Client: The site includes a tyrosine at the very end of the target chain. The target is bacterial large ribosomal subunit protein uL23, and the design is a 75-residue minibinder.

Target: MSNYKVIKTVVLTEKSSAAMEDQNKYTFKVASSANKIEIANAVQKIFNVKVQSVNTMNYTGKKKRQRTAMAGKKANWKKAIVTLKSGEIINLY

Starting design: SIERRLRRIFRDLRRAIRRRDARATYRAHRDFERALRYMERNGIEPSLAVLRIIFYFLLLYQLFLLRERRAARNQ

Predicted structure:
Amino acid sequence: MSNYKVIKTVVLTEKSSAAMEDQNKYTFKVASSANKIEIANAVQKIFNVKVQSVNTMNYTGKKKRQRTAMAGKKANWKKAIVTLKSGEIINLY
Amino acid sequence: SIERRLRRIFRDLRRAIRRRDARATYRAHRDFERALRYMERNGIEPSLAVLRIIFYFLLLYQLFLLRERRAARNQ
């Protein structure tokens, strides 16, 4: 239950895929209220892996757009880069 | 059950990707989204097993999209 509300989706771009392949780091969009402990627990439970560390970055959904329309702001979001413990892998196949 | 439906949809996704069948891949994603909307509309809370299927599907599908983007750029 809470794990589902913590992790919103996975982020796979050229940069995040390189981090996944080279450094065993997986990038997620997470709830803005989620802390590093909650994020690590959710990833460990969903993917059945052990997490070494979590780094987070906060983003605002609208402040990067344009100047005026401050009313009706979309929800902020948080990016989490999760490093798996050595030897851990998320097997896609 | 919703778990059985999602397992079948994920199996279809994997098969479609293995066969390089983009139409079947997009179809599996459509079926996946329909299943998620059904769960939301009916207030069905996903079990851990269902959550695993959902996030494995999303990761594999995002990888497929990245590979499609790379192929288009190289052509």

How do they meet?

Consultant: Mostly through the binder's third helix. Its L60 touches that tyrosine, Y93, while its F55, Y56, L59 and L63 cover a nonpolar stretch including target I7, V10, L12, I46, F47 and L92. Binder R70 and R73 form salt bridges with target E14. All structures and outcomes here are computed, not measured, and may be mistaken.

Client: What do F55W, L63M and R70K do as a first step?

Consultant: Predicted binding is reduced, and the binder has no reliable placement. Its F55 sits against target Y4, I7, I46 and F47, where tryptophan may be too bulky, though either other mutation could contribute.

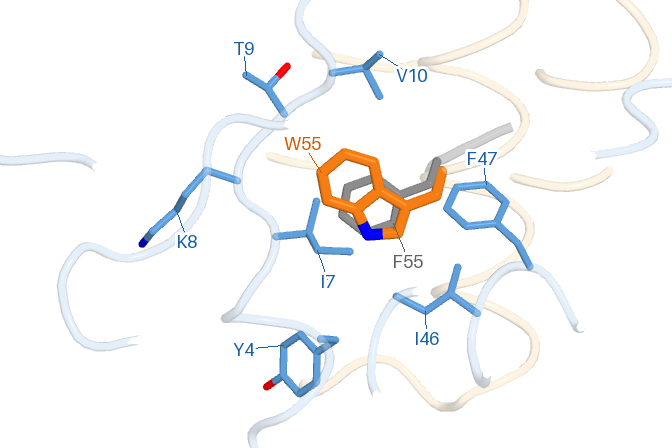
F55W, with the old side chain gray, the new one orange, and target residues including I7, I46 and F47 blue. Here and below, any dashes link polar atoms that lie close in one sampled model; the text counts only contacts that most of the models share.

Client: What about Y56F, L59I and L63R?

Consultant: They come out behind in the prediction. Binder F56 adds contact with target N91 and L92, and I59 keeps leucine's partners, but R63 leaves target L12. A charged group probably suits that nonpolar spot poorly.

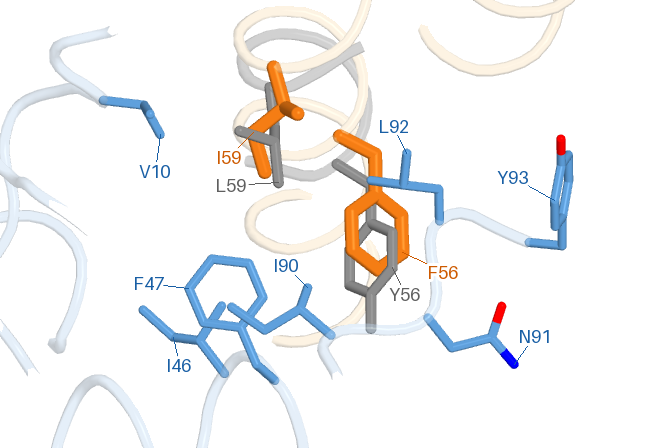
Y56F and L59I near target V10, F47, I90 and L92.

Client: And L60F with L63Y?

Consultant: The pair is computed to be unfavorable. Both rings keep the old partners and reach target L92, with Y63 also meeting target M20. These broader contacts don't explain the decline.

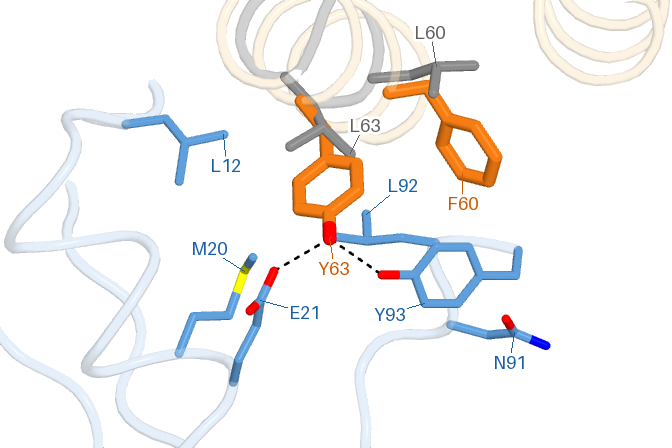
L63Y and L60F beside target L12, M20, L92 and Y93.

Client: How do L48D and R67Y fare?

Consultant: They are predicted to destabilize the complex. Binder D48 gains a salt bridge to target K45, but binder R52 stops resting against target I46, and Y67 only grazes target E21. The new charge pair may not repay the cost of shedding water.

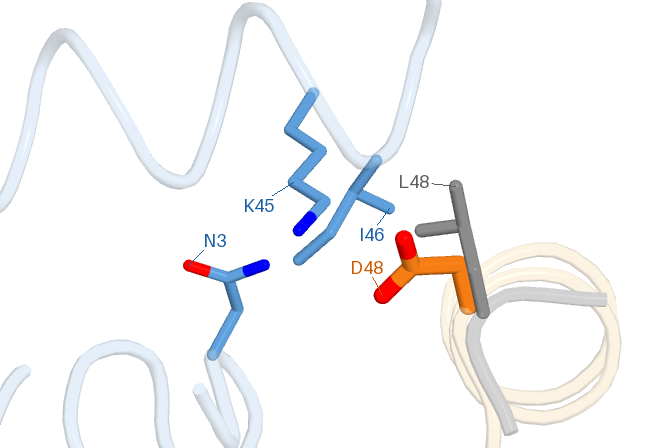
L48D near target N3, K45 and I46.

Client: Suppose the mutations are F10A and L48G.

Consultant: Predicted binding is greatly reduced, with no dependable pose. Binder F10, in the first helix, has no stable target contact in the starting design, so trimming it may weaken the binder's own core. Glycine removes the side chain lying against target K45 and could loosen the third helix.

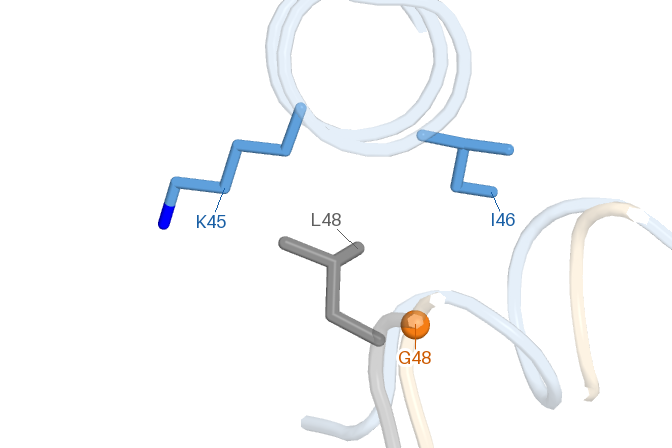
L48G beside target K45 and I46.

Client: What happens with P46V and R70N?

Consultant: This variant falls behind in the prediction, and its placement is uncertain. The binder gives up a rigid loop proline against target Y4 and a positive charge paired with target E14. Either could matter.

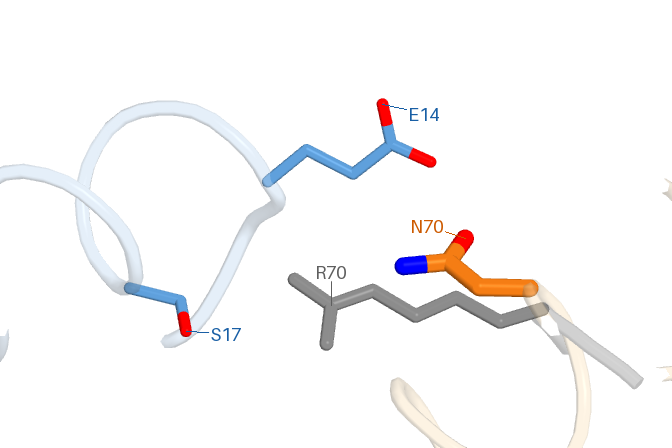
R70N near target E14 and S17.

Client: And F55Q, L63V and L66R?

Consultant: They are computed to be strongly unfavorable, and no convincing complex emerges. Glutamine would put a polar amide among target I7, I46 and F47, while valine is shorter than leucine and less suited to a helix. The individual costs can't be separated.

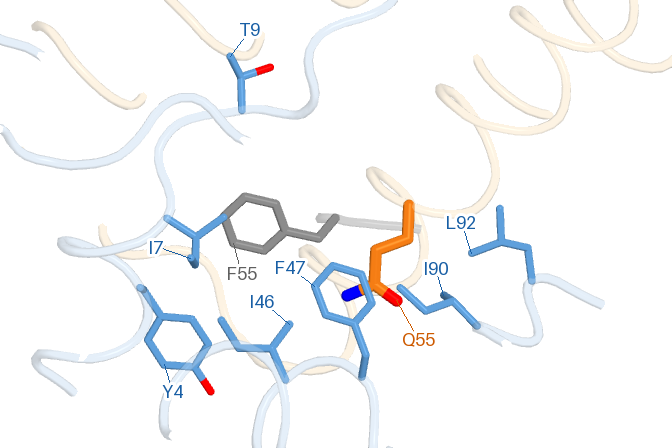
F55Q among target Y4, I7, I46 and F47.

Client: What do F55L and L59M give?

Consultant: Predicted binding is greatly improved, making this the best design so far. Binder L55 lets go of target Y4 but keeps I7, I46 and F47. Binder M59 retains target V10 and L92 and extends to F28, F47 and I90, while binder L51 gains target I46. Flexible methionine seems to reach farther into the nonpolar patch, perhaps helped by a smaller neighbor a turn away. Both mutations carry forward and share the credit.

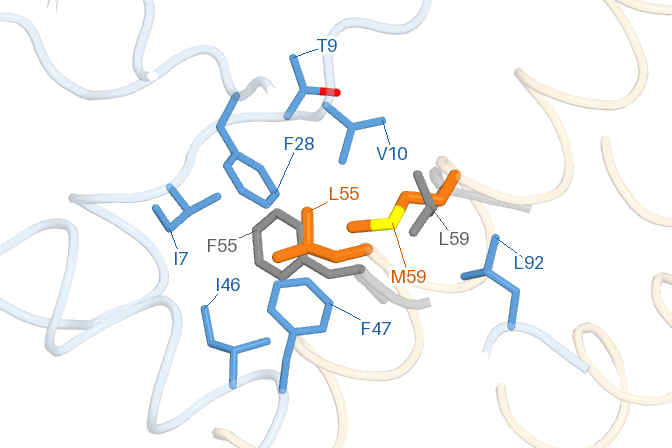
F55L and L59M with target I7, V10, F28, F47 and L92.

Client: From there, what about P46M, L55W and L60Y?

Consultant: They are predicted to destabilize the complex severely, leaving no trustworthy pose. Tryptophan at binder position 55 again suggests crowding, although the loop proline and the leucine facing target Y93 change too.

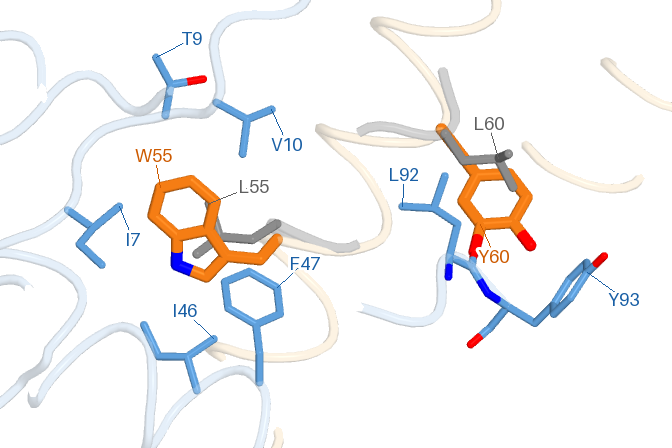
L55W and L60Y near target I7, F47, L92 and Y93.

Client: How about L55F with L63K?

Consultant: That comes out far behind in the prediction. Binder F55 still meets target I7, I46 and F47, but binder L51 loses target N3 and I46, and K63 loses target L12. Binder R70's hydrogen bond to target S17 also goes. The ring may shift the helix, or lysine may be a poor cover for L12.

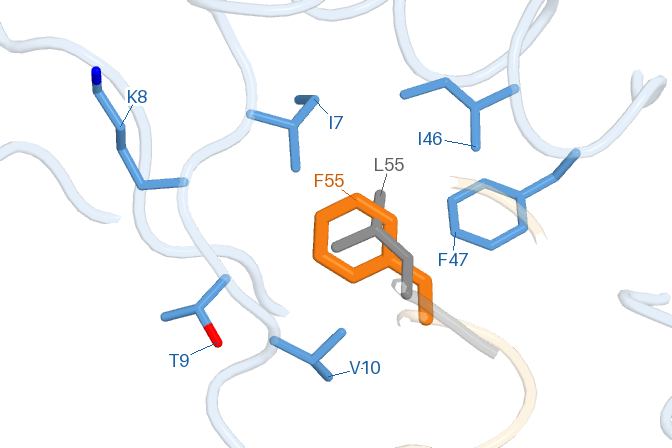
L55F beside target I7, T9, I46 and F47.

Client: What follows from R52K and Y56N?

Consultant: They are predicted to stabilize the complex, and both join the best design so far. Binder K52 lies against target I46 and F47, giving up arginine's hydrogen bonds to the target backbone. The smaller N56 keeps only target L92, and binder M59 trades target F28 and I90 for Y26. Lysine's carbon chain may take over covering F47 from the tyrosine, but the contacts don't clearly explain the gain.

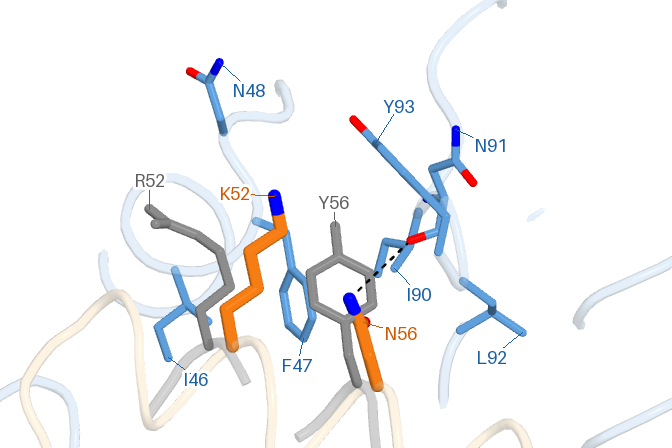
Y56N and R52K near target I46, F47, I90 and L92.

Client: And a step with L48G and M59F?

Consultant: Predicted binding is sharply reduced. Binder G48 loses target N3. F59 adds target L12 and M20, but binder L63 loses M20 and binder K52 loses target F47. The rigid ring may displace its neighbors, and glycine may weaken the helix.

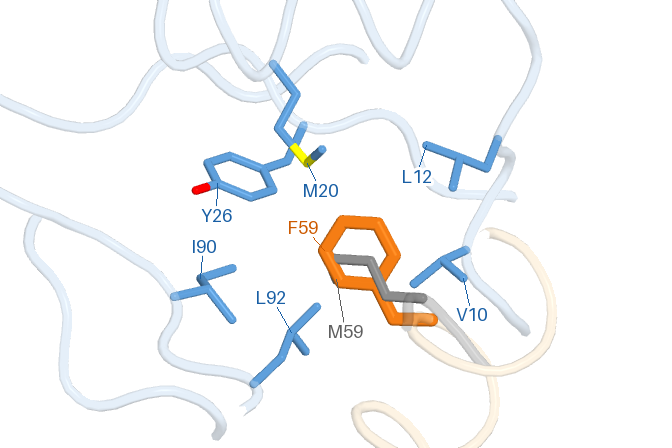
M59F among target V10, L12, M20, Y26 and L92.

Client: What do E45Q and L66Y do?

Consultant: They are computed to be unfavorable. In the binder's loop, Q45 loses glutamate's hydrogen bond to target Y4. Y66 lies on target S17, A18 and E21 instead of T13 and E14, and binder L63 comes off target L12. New hydrogen bonds from binder Q62 apparently don't compensate.

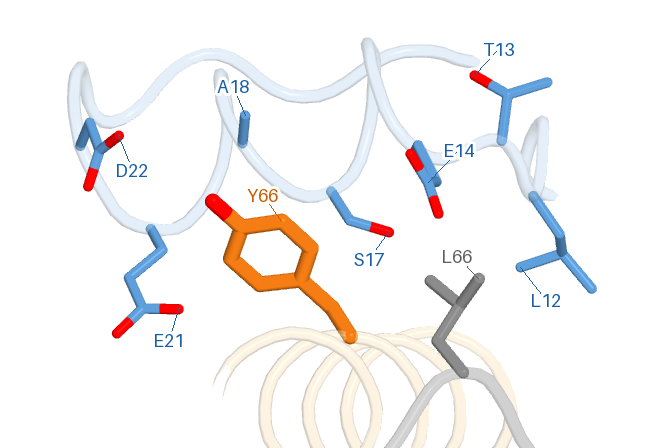
L66Y near target T13, E14, S17, A18 and E21.

Client: What about R14H with L55W?

Consultant: The pair lands far behind in the prediction, without a settled pose. Binder R14 normally reaches from the first helix to target Y93, and L55 is by now surrounded by target I7, T9, V10, I46 and F47. Crowding by tryptophan is again plausible, though not isolated.

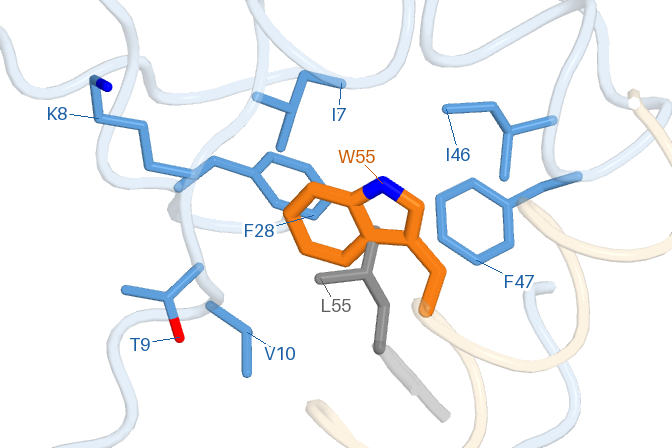
L55W among target I7, T9, V10, I46 and F47.

Client: And L66P with R67V?

Consultant: Predicted binding is heavily reduced, and the binder can't be placed with confidence. Proline lacks the backbone hydrogen needed for helical hydrogen bonding, so it probably distorts the third helix where L66 meets target T13 and E14.

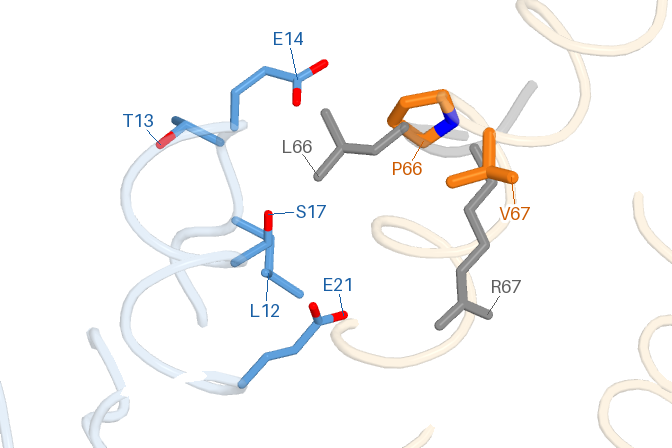
L66P and R67V, laid onto the earlier design's pose, near target T13, E14 and E21.

Client: How do M59F and L63K behave together?

Consultant: They are predicted to destabilize the complex markedly. Binder F59 gains target L12 and M20 but drops Y26, while K63 keeps L12 and loses M20. Binder K52 again leaves target F47. That loss accompanies both F59 variants, hinting that the ring changes how the helix sits.

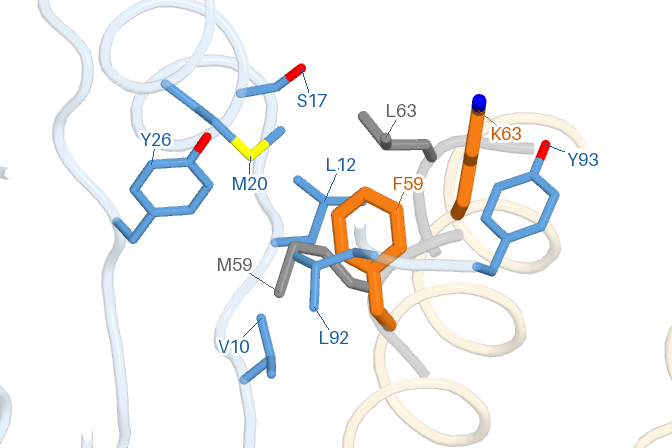
M59F and L63K beside target V10, L12, M20 and Y26.

Client: What about D31E, L48N and N56Q?

Consultant: They come out ahead in the prediction, and all are kept. Binder N48 hydrogen-bonds to target N3, which leucine only leaned on. Q56, a carbon longer than asparagine, reaches the backbone of target N91 for a hydrogen bond while staying against L92. Binder M59 regains target F28 and I90. Polar pairing at the rim plausibly helps, though E31, in the second helix without lasting target contact, could contribute indirectly.

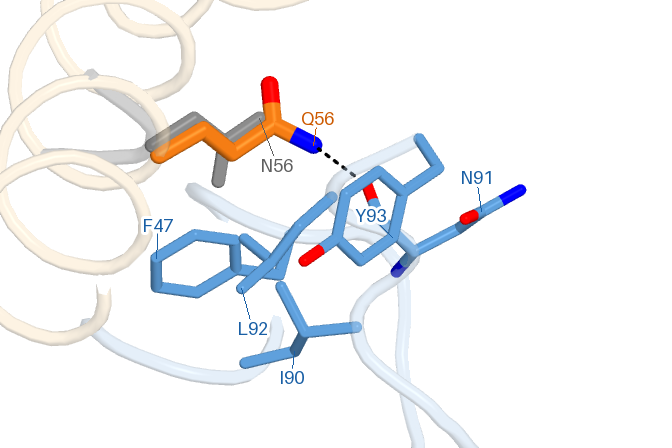
N56Q near target I90, N91 and L92.

Client: What comes of R14M and L58F?

Consultant: Predicted binding is reduced. Binder M14 still touches target Y93, and F58, like the leucine, only skims the target. Elsewhere, binder E45 loses target Y4 and binder K52 loses target I46, so the cost may be indirect.

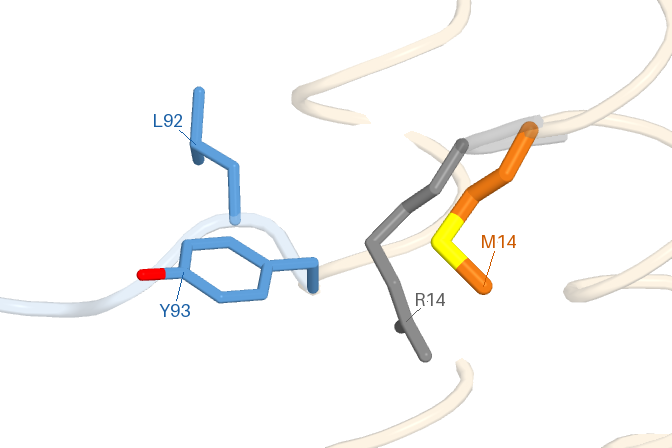
R14M beside target L92 and Y93.

Client: And P46E, L60F and R70H?

Consultant: That step is computed to be highly unfavorable. Binder E46 forms a salt bridge with target K5, H70 hydrogen-bonds to target E14, and F60 keeps target L92 and Y93. However, binder positions 45 and 46 both leave target Y4, and binder R14 leaves Y93. Losing those tyrosine contacts may outweigh the new polar ones.

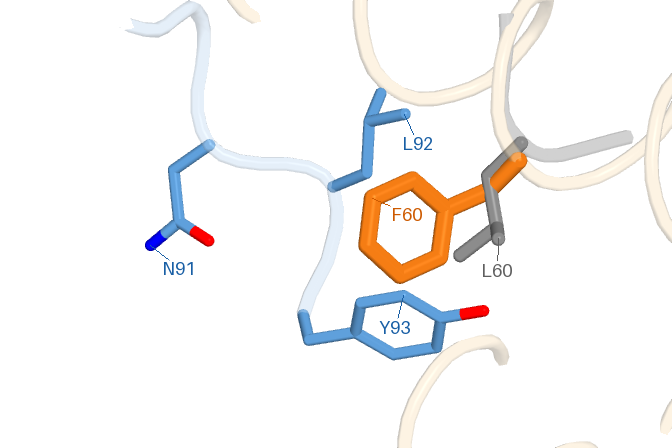
L60F near target N91, L92 and Y93.

Client: Which design is best overall?

Consultant: The one carrying D31E, L48N, R52K, F55L, Y56Q and L59M. Its predicted binding is greatly improved over the start, and its interface is modelled with confidence.

Final design: SIERRLRRIFRDLRRAIRRRDARATYRAHREFERALRYMERNGIEPSNAVLKIILQFLMLYQLFLLRERRAARNQ

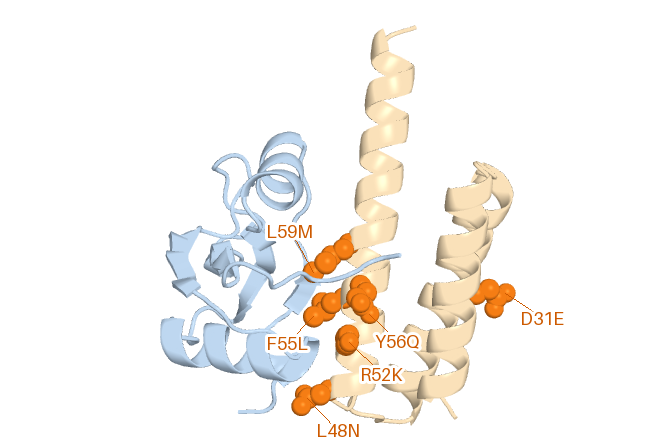
The whole final complex, target pale blue and binder pale orange, with side chains that differ from the start as orange spheres.

Client: So what does this target want from a binder?

Consultant: The predictions favor a helix with a nonpolar, nonaromatic center. That means leucine at binder position 55 against target I7, V10, I46 and F47, and methionine at 59 reaching target Y26, F28, I90 and L92. Leucines at 60, 63 and 66 cover target Y93, M20, L12 and T13.

Around that center, they favor lysine at 52 lying across target I46 and F47, and amides at 48 and 56 hydrogen-bonding to target N3 and the N91 backbone. The best design also keeps binder E45 and P46 on target Y4 and binder R14 on target Y93, while its R67 and R73 pair with target E21 and E14.

They disfavor tryptophan at binder position 55, phenylalanine at 59, positive charge at 63, and glycine or proline in the binding helix, although each appears only alongside other mutations. An added ring or salt bridge tends not to improve predicted binding when established contacts are lost with it.